# Mutating a nanobody against a DUF6968 family protein

The binder covers a patch where β-strands and loops meet a helix on the target, a DUF6968 family protein from Pseudomonadota. This surface mixes hydrophobic side chains with arginines, histidines and glutamates.

Target sequence: MPSQIFAAERIWFAVAPDGTEHEVVVAIGPPTKAERGEWRSVASVGCLETATHSIAGIDSWQAIELAMRFSARRIGHFAEIGWRFYWERGGELATAQDLACVS

Starting nanobody (VHH): QVQLQESGGGLVQAGGSLRLSCAASGRIDFIRVMGWYRQAPGKERELVATIFDFGFAEYADSVRGRFTIARDNAKNTVYLQMNSLNPEDTAVYYCNAEVLSRARPKKYDYWGQGTQVTVSS

All structures and binding changes here are computational predictions rather than observations. Numbering runs sequentially along each chain, without an antibody scheme. Residues belong to the binder unless labelled as the target's.

In the starting design, the CDR1 loop meets the target's strands and helix, CDR2 lies around target Phe70 and reaches target Arg40, and CDR3 covers target Ile58. Each design is made from, and compared with, the best design so far.

## Phe52Tyr, Arg102Phe and Lys107Leu

Phe52 in CDR2 rests on target Phe70. In CDR3, Arg102 touches target Ile58 and hydrogen-bonds to the backbone of target Arg36, while Lys107 grazes target Gln62 and Leu66.

Together, the mutations are predicted to strengthen binding, and all three are carried forward. Tyr52 keeps its partner, Phe102 lies across target Gly37, Glu38 and Ile58, and Leu107 settles against target Leu66. Phe56 and Glu58 also gain contact with target His77. Added hydrophobic contact may explain the gain, though no single mutation can be credited.

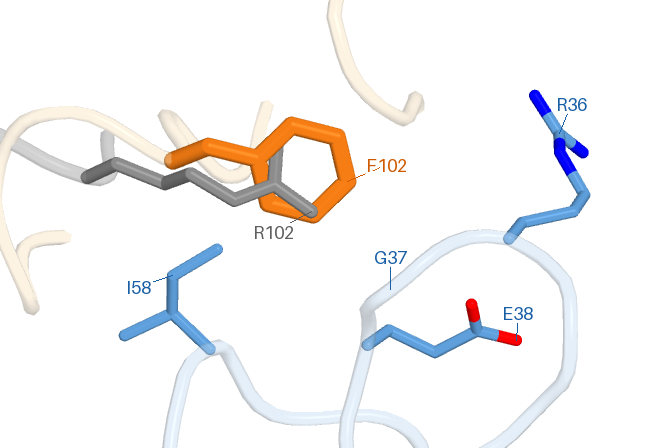
Arg102Phe, with the old side chain gray, the new one orange, and target Arg36, Gly37, Glu38 and Ile58 blue. Throughout, dashed lines are the polar contacts of just the one model drawn; a bond that most other predictions lack is treated as absent in the text.

## Arg32Gln and Leu100Ala

Arg32 in CDR1 leans on target Leu66, and Leu100 in CDR3 covers target Ala56 and Gly57.

The design is predicted to bind worse. Gln32 hydrogen-bonds to the backbone of target Ala56, and Ala100 touches target Ile58. These contacts may not replace the fit of the longer side chains.

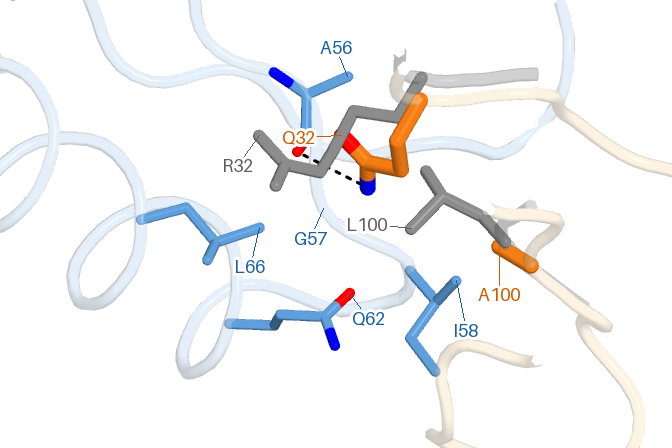
Arg32Gln and Leu100Ala near target Ala56, Gly57, Ile58 and Leu66.

## Phe30Asp and Leu107Phe

Phe30 in CDR1 sits against target Arg36, Glu38 and Ala56, and Leu107 meets target Leu66.

Predicted affinity is far lower, and the binder cannot be placed reliably. Aspartate removes a ring and would bring negative charge near target Glu38, a plausible cause, although the bulkier Phe107 may contribute.

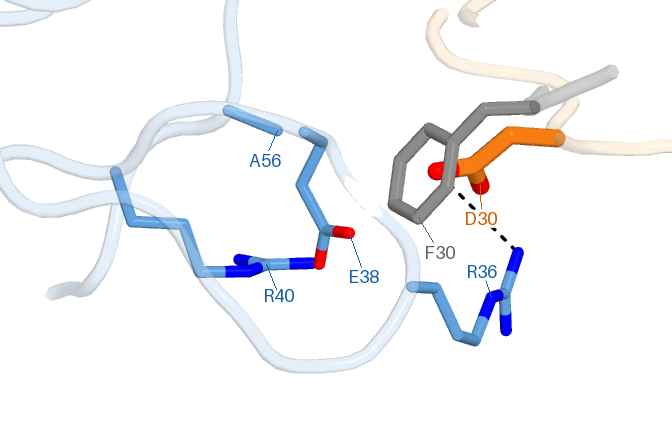
Phe30Asp beside target Arg36, Glu38, Arg40 and Ala56.

## Tyr52His and Glu58Leu

Tyr52 contacts target Phe70. Glu58, also in CDR2, forms a salt bridge with target Arg73 and a hydrogen bond with target His77.

These mutations are expected to reduce affinity sharply, and no trustworthy complex emerges. Histidine may be too polar for target Phe70, or leucine may sit poorly beside the helix's charged residues.

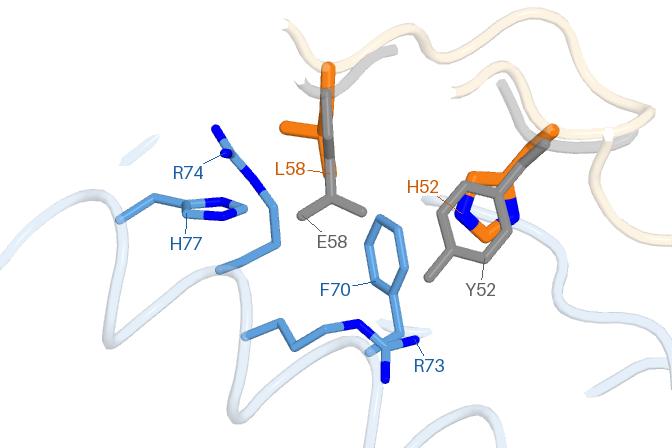
Tyr52His and Glu58Leu with target Phe70, Arg73, Arg74 and His77.

## Phe30Trp and Asp53Tyr

Phe30 nestles among target Arg36, Glu38 and Ala56, while Asp53 in CDR2 forms a salt bridge with target Arg40.

The pair is predicted to weaken binding greatly, leaving the binder's position uncertain. Tyrosine cannot supply aspartate's charge, and tryptophan may be too large for its site.

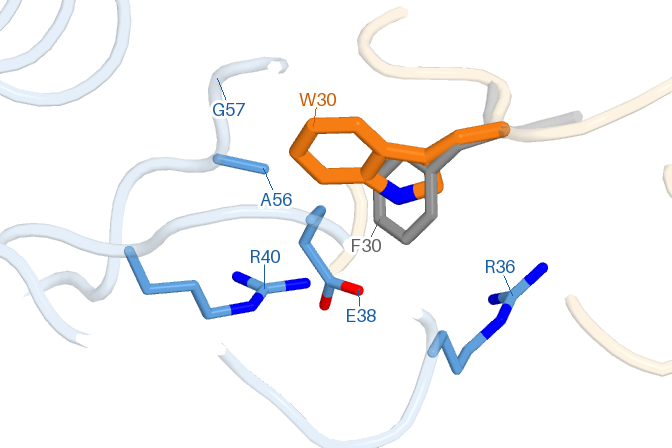
Phe30Trp laid onto the earlier design's pose, near target Arg36, Glu38 and Ala56.

## Asp53Tyr, Ser101Met and Pro105Trp

Asp53 pairs with target Arg40. In CDR3, Ser101 and Pro105 only brush target Ile58, with the proline also skimming target Asp59 and Gln62.

This design is predicted to bind far worse and has no dependable pose. The recurrence of Asp53Tyr points toward the lost salt bridge, but added bulk in CDR3 could also matter.

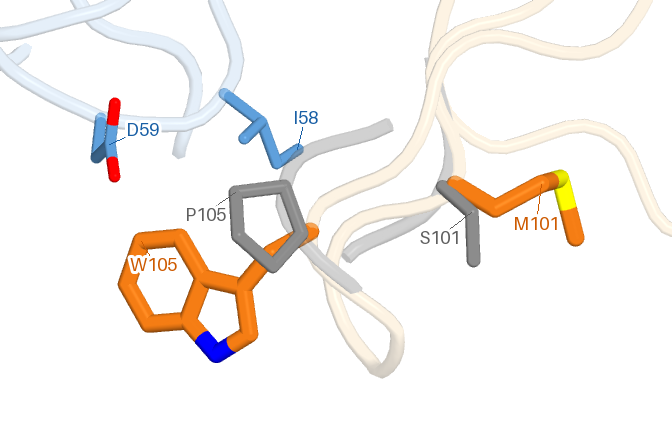
Ser101Met and Pro105Trp laid onto the earlier design's pose, beside target Ile58 and Asp59.

## Phe30Ser, Ser101His and Phe102Met

Phe30 and Phe102 both lie against target Glu38 and its neighbours, while Ser101 lightly touches target Ile58.

The combination is expected to hurt badly, and its contacts cannot be read with confidence. Serine probably leaves the Phe30 site unfilled, though the CDR3 mutations may share the blame.

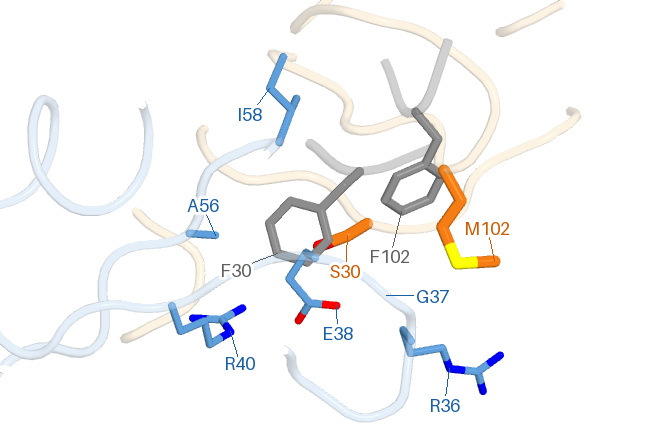
Phe30Ser and Phe102Met around target Arg36, Glu38, Ala56 and Ile58.

## Phe54Ala and Phe56Leu

Both CDR2 rings touch target Phe70. Phe54 also meets target His53 and Ile55, and Phe56 reaches target Arg74 and His77.

Predicted affinity is much lower. Ala54 merely grazes target Ser54, and Leu56 contacts target His53 and Phe70. Glu58 loses target His77 but gains a salt bridge to target Arg74. Removing both rings at once may uncover too much hydrophobic surface, which does not show that either is needed individually.

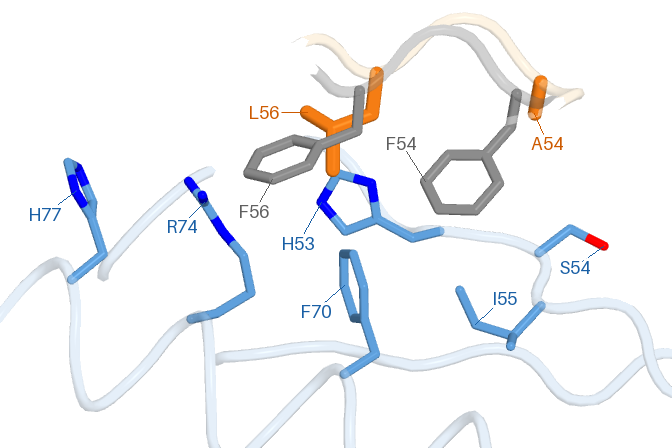
Phe54Ala and Phe56Leu with target His53, Ile55, Phe70 and Arg74.

## Phe56Gln, Glu58Gln and Pro105Tyr

Phe56 lies along target Phe70, Arg74 and His77, Glu58 bonds to target Arg73 and His77, and Pro105 skims the region of target Ile58.

Predicted affinity is about the same, and the mutations are not kept. Gln56 retains target Phe70, Gln58 and Tyr105 make only glancing contact, and Leu107 leaves target Leu66. The contacts do not explain why these losses cost so little.

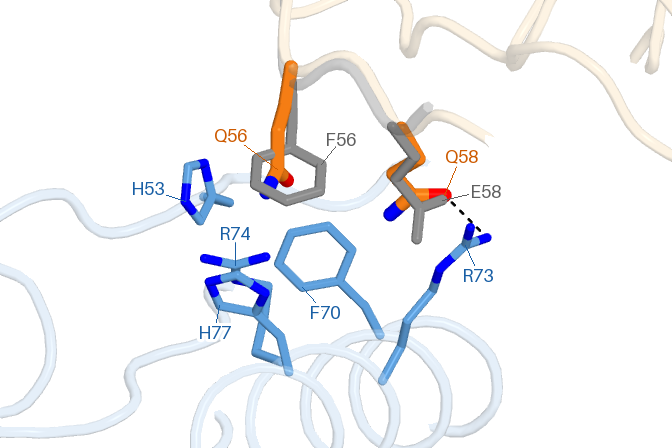
Phe56Gln and Glu58Gln beside target Phe70, Arg73, Arg74 and His77.

## Phe102Arg and Asp109Asn

Phe102 covers target Gly37, Glu38 and Ile58, whereas Asp109 in CDR3 has no consistent partner.

The design is predicted to bind about equally well, so the best design so far stands. Arg102 touches target Ile58 and regains its hydrogen bond to the backbone of target Arg36, while Asn109 stays unengaged. That bond may compensate for the ring's broader contact.

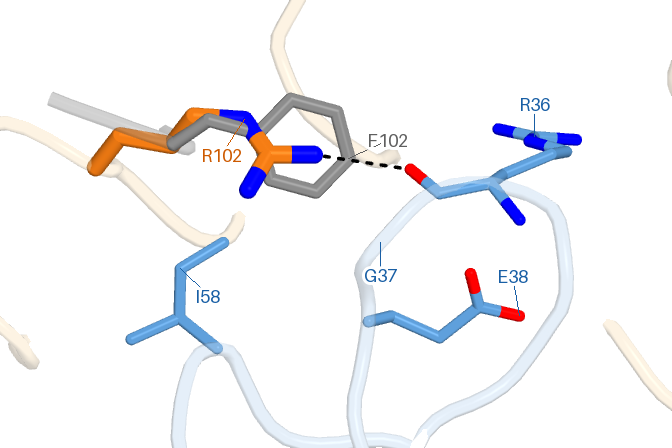
Phe102Arg next to target Arg36, Gly37, Glu38 and Ile58.

## Phe102Gln and Pro105Ile

Phe102 spans target Gly37, Glu38 and Ile58, and Pro105 sits at the interface's fringe.

The mutations are expected to reduce affinity. Gln102 keeps only target Ile58, while Ile105 presses against target Ile58 and Asp59. Glutamine may suffer from offering neither phenylalanine's coverage nor arginine's hydrogen bond, and isoleucine may suit an acidic neighbour poorly.

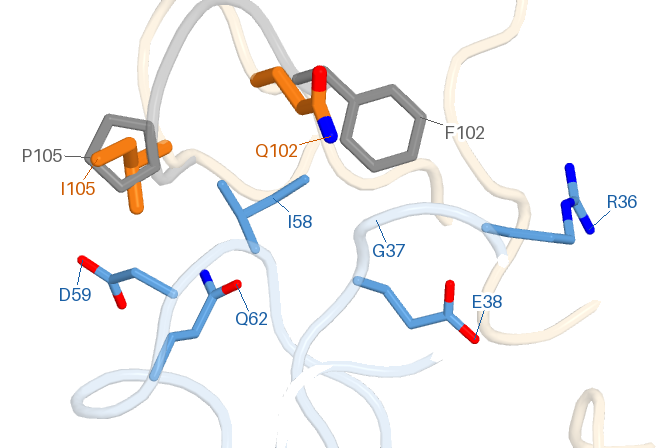
Phe102Gln and Pro105Ile near target Gly37, Glu38, Ile58 and Asp59.

## Phe54Thr and Pro105Arg

Phe54 rests against target His53, Ile55 and Phe70, while Pro105 brushes target Ile58, Asp59 and Gln62.

This design is predicted to bind far better, and both mutations are carried forward. Yet Thr54 only grazes target Arg40 and Ser54, and Arg105 hardly reaches target Ile58. Elsewhere, Phe56 trades target His77 for target His53, Glu58 gains a salt bridge to target Arg74, and framework Asp61 approaches the like-charged target Glu80.

The direct contacts do not explain the gain. CDR2 may settle more favorably, or Arg105 may be attracted to target Asp59 from a distance.

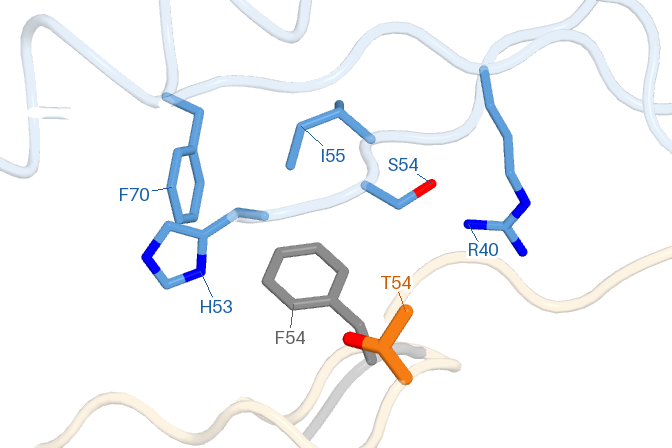
Phe54Thr among target Arg40, His53, Ser54, Ile55 and Phe70.

## Arg32Phe and Leu100Phe

Arg32 touches target Leu66, and Leu100 now covers target Gly57 and Ile58.

The two rings are predicted to weaken binding, despite wider contact. Phe32 reaches target Ile55, Ala56 and Leu66, while Phe100 adds target Ala56, Gln62 and Leu66. They may be crowding the same space.

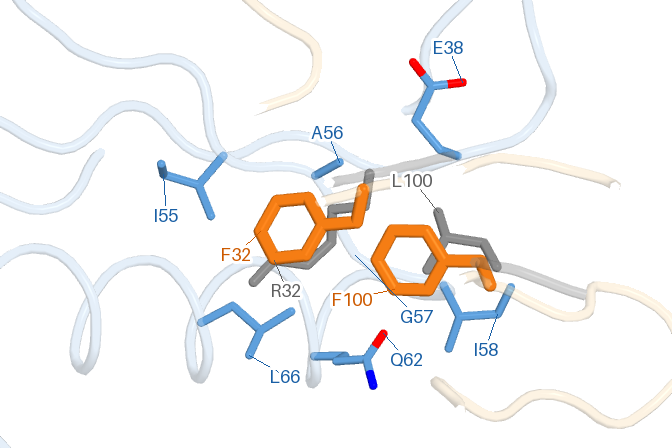
Arg32Phe and Leu100Phe over target Ile55, Ala56, Ile58 and Leu66.

## Phe30Tyr, Tyr52Phe and Phe56Leu

Phe30 meets target Arg36, Glu38 and Ala56. Tyr52 rests on target Phe70 and now hydrogen-bonds to target Arg73, while Phe56 contacts target His53, Phe70 and Arg74.

Predicted affinity is lower. Tyr30 gains a hydrogen bond to target Arg40 but loses target Ala56, Phe52 cannot bond to target Arg73, and Leu56 loses target Arg74. The losses probably outweigh the new bond.

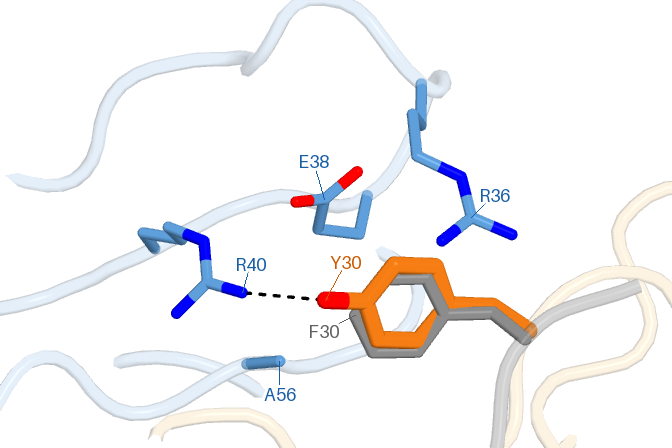
Phe30Tyr with target Arg36, Glu38, Arg40 and Ala56.

## Phe30Tyr, Phe102Leu and Leu107Tyr

Phe30 and Phe102 cover the patch around target Glu38, while Leu107 now only skims target Gln62 and Leu66.

These mutations are expected to hurt greatly. Tyr30 again exchanges target Ala56 for a bond to target Arg40, Leu102 keeps phenylalanine's partners, and Tyr107 leans on target Gln62. Tyr30 is again a suspect, but the contacts leave the size of the drop unexplained.

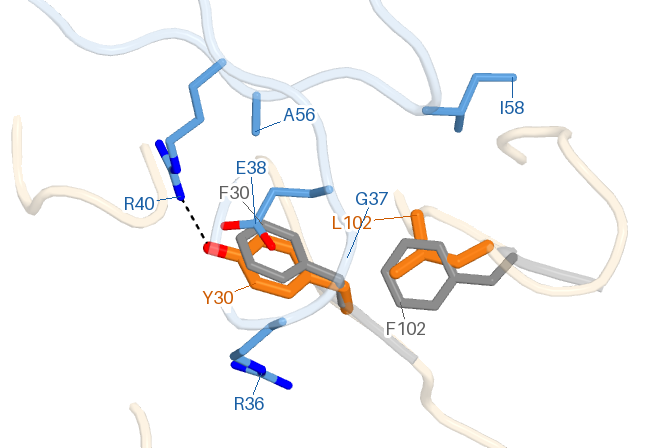
Phe30Tyr and Phe102Leu near target Arg36, Glu38, Arg40 and Ile58.

## Arg32Gln and Tyr52Trp

Arg32 lies against target Leu66, and Tyr52 engages target Phe70 and Arg73.

The resulting design is predicted to bind worse. Gln32 again turns to the backbone of target Ala56. Trp52 touches both of tyrosine's partners but lacks its hydrogen bond. Losing that bond, or the contact with target Leu66, may be responsible.

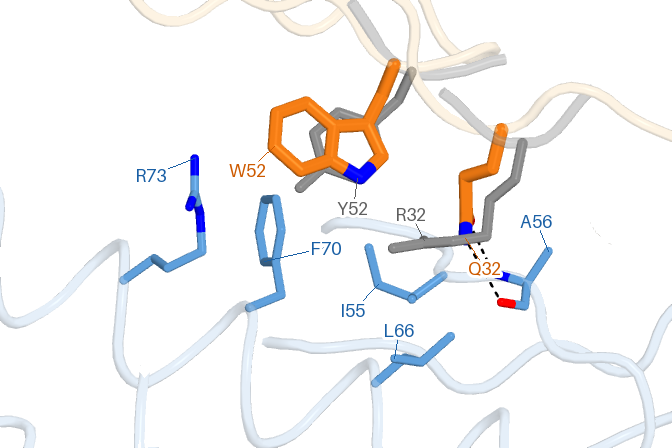
Arg32Gln and Tyr52Trp beside target Ala56, Leu66, Phe70 and Arg73.

## Tyr52Phe and Arg105Pro

Tyr52 touches target Phe70 and hydrogen-bonds to target Arg73, while Arg105 grazes target Ile58.

Restoring both starting residues is predicted to weaken binding sharply. Phe52 keeps only the ring contact, Pro105 remains peripheral, and Phe102 loses target Glu38. Thr54 is still present, which suggests that it cannot sustain the gains without Tyr52, Arg105 or both.

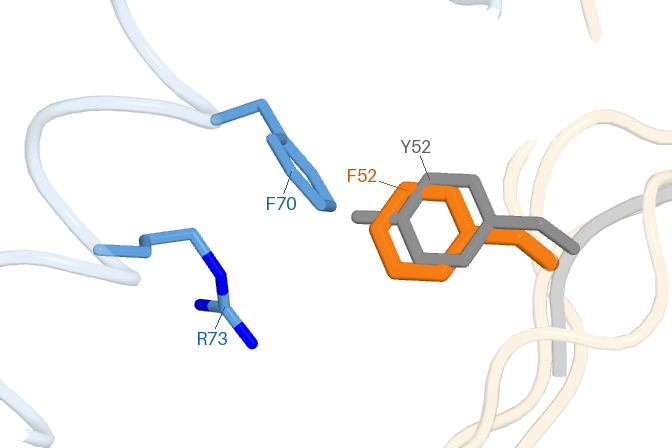
Tyr52Phe against target Phe70 and Arg73.

## Asp53Trp, Leu100Thr and Lys106Tyr

Asp53 pairs with target Arg40, Leu100 covers target Gly57 and Ile58, and Lys106 in CDR3 brushes target Ile58.

Predicted affinity is far lower, with no reliable placement of the binder. Losing the salt bridge is a likely cause, although Asp53 is never mutated alone.

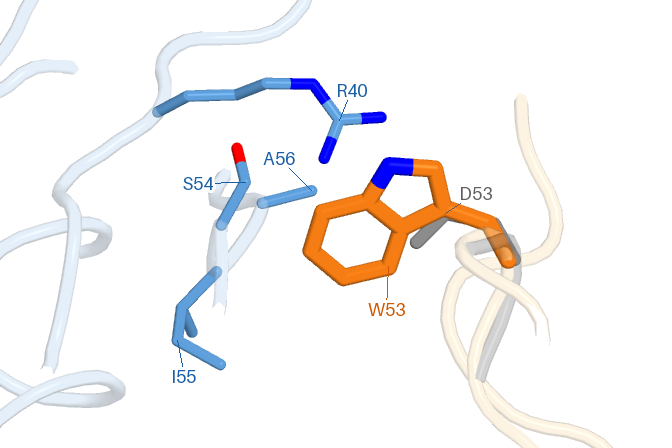
Asp53Trp laid onto the earlier design's pose, near target Arg40, Ser54, Ile55 and Ala56.

## Phe52Tyr, Phe54Thr, Arg102Phe, Pro105Arg and Lys107Leu together

The best design overall carries these five mutations. It is predicted to bind far better than the starting nanobody, and its interface is modelled with confidence.

Final sequence: QVQLQESGGGLVQAGGSLRLSCAASGRIDFIRVMGWYRQAPGKERELVATIYDTGFAEYADSVRGRFTIARDNAKNTVYLQMNSLNPEDTAVYYCNAEVLSFARRKLYDYWGQGTQVTVSS

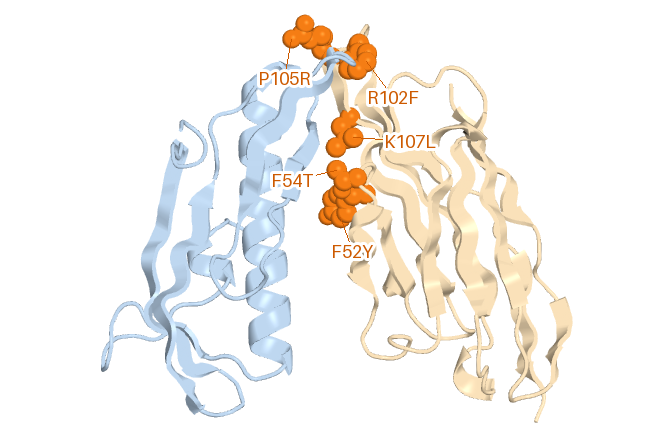
The final complex, with the target pale blue, the binder pale orange, and side chains that differ from the start as orange spheres.

## What this target wants from a binder

On the strands, the predictions favor phenylalanine at binder position 30, against target Arg36, Glu38 and Ala56, and aspartate at 53, opposite target Arg40. On the helix, they favor Tyr52, whose ring meets target Phe70 while its hydroxyl bonds to target Arg73. Arg32 and Leu100 suit the surface around target Leu66 and Ile58. Since mutations always come in groups, these preferences are inferences.

Other positions appear more flexible. Phe56 and Glu58 engage the helix, yet one design tolerates glutamine at both. Position 102 accepts phenylalanine or arginine, and Thr54 with Arg105 is expected to enhance affinity greatly despite little direct contact.

The predictions disfavor replacing Phe30 or Asp53, cutting positions 54 and 56 down to alanine and leucine together, and either shrinking positions 32 and 100 or filling both with rings. They favor side chains that fit their sites over those that simply touch more of the target.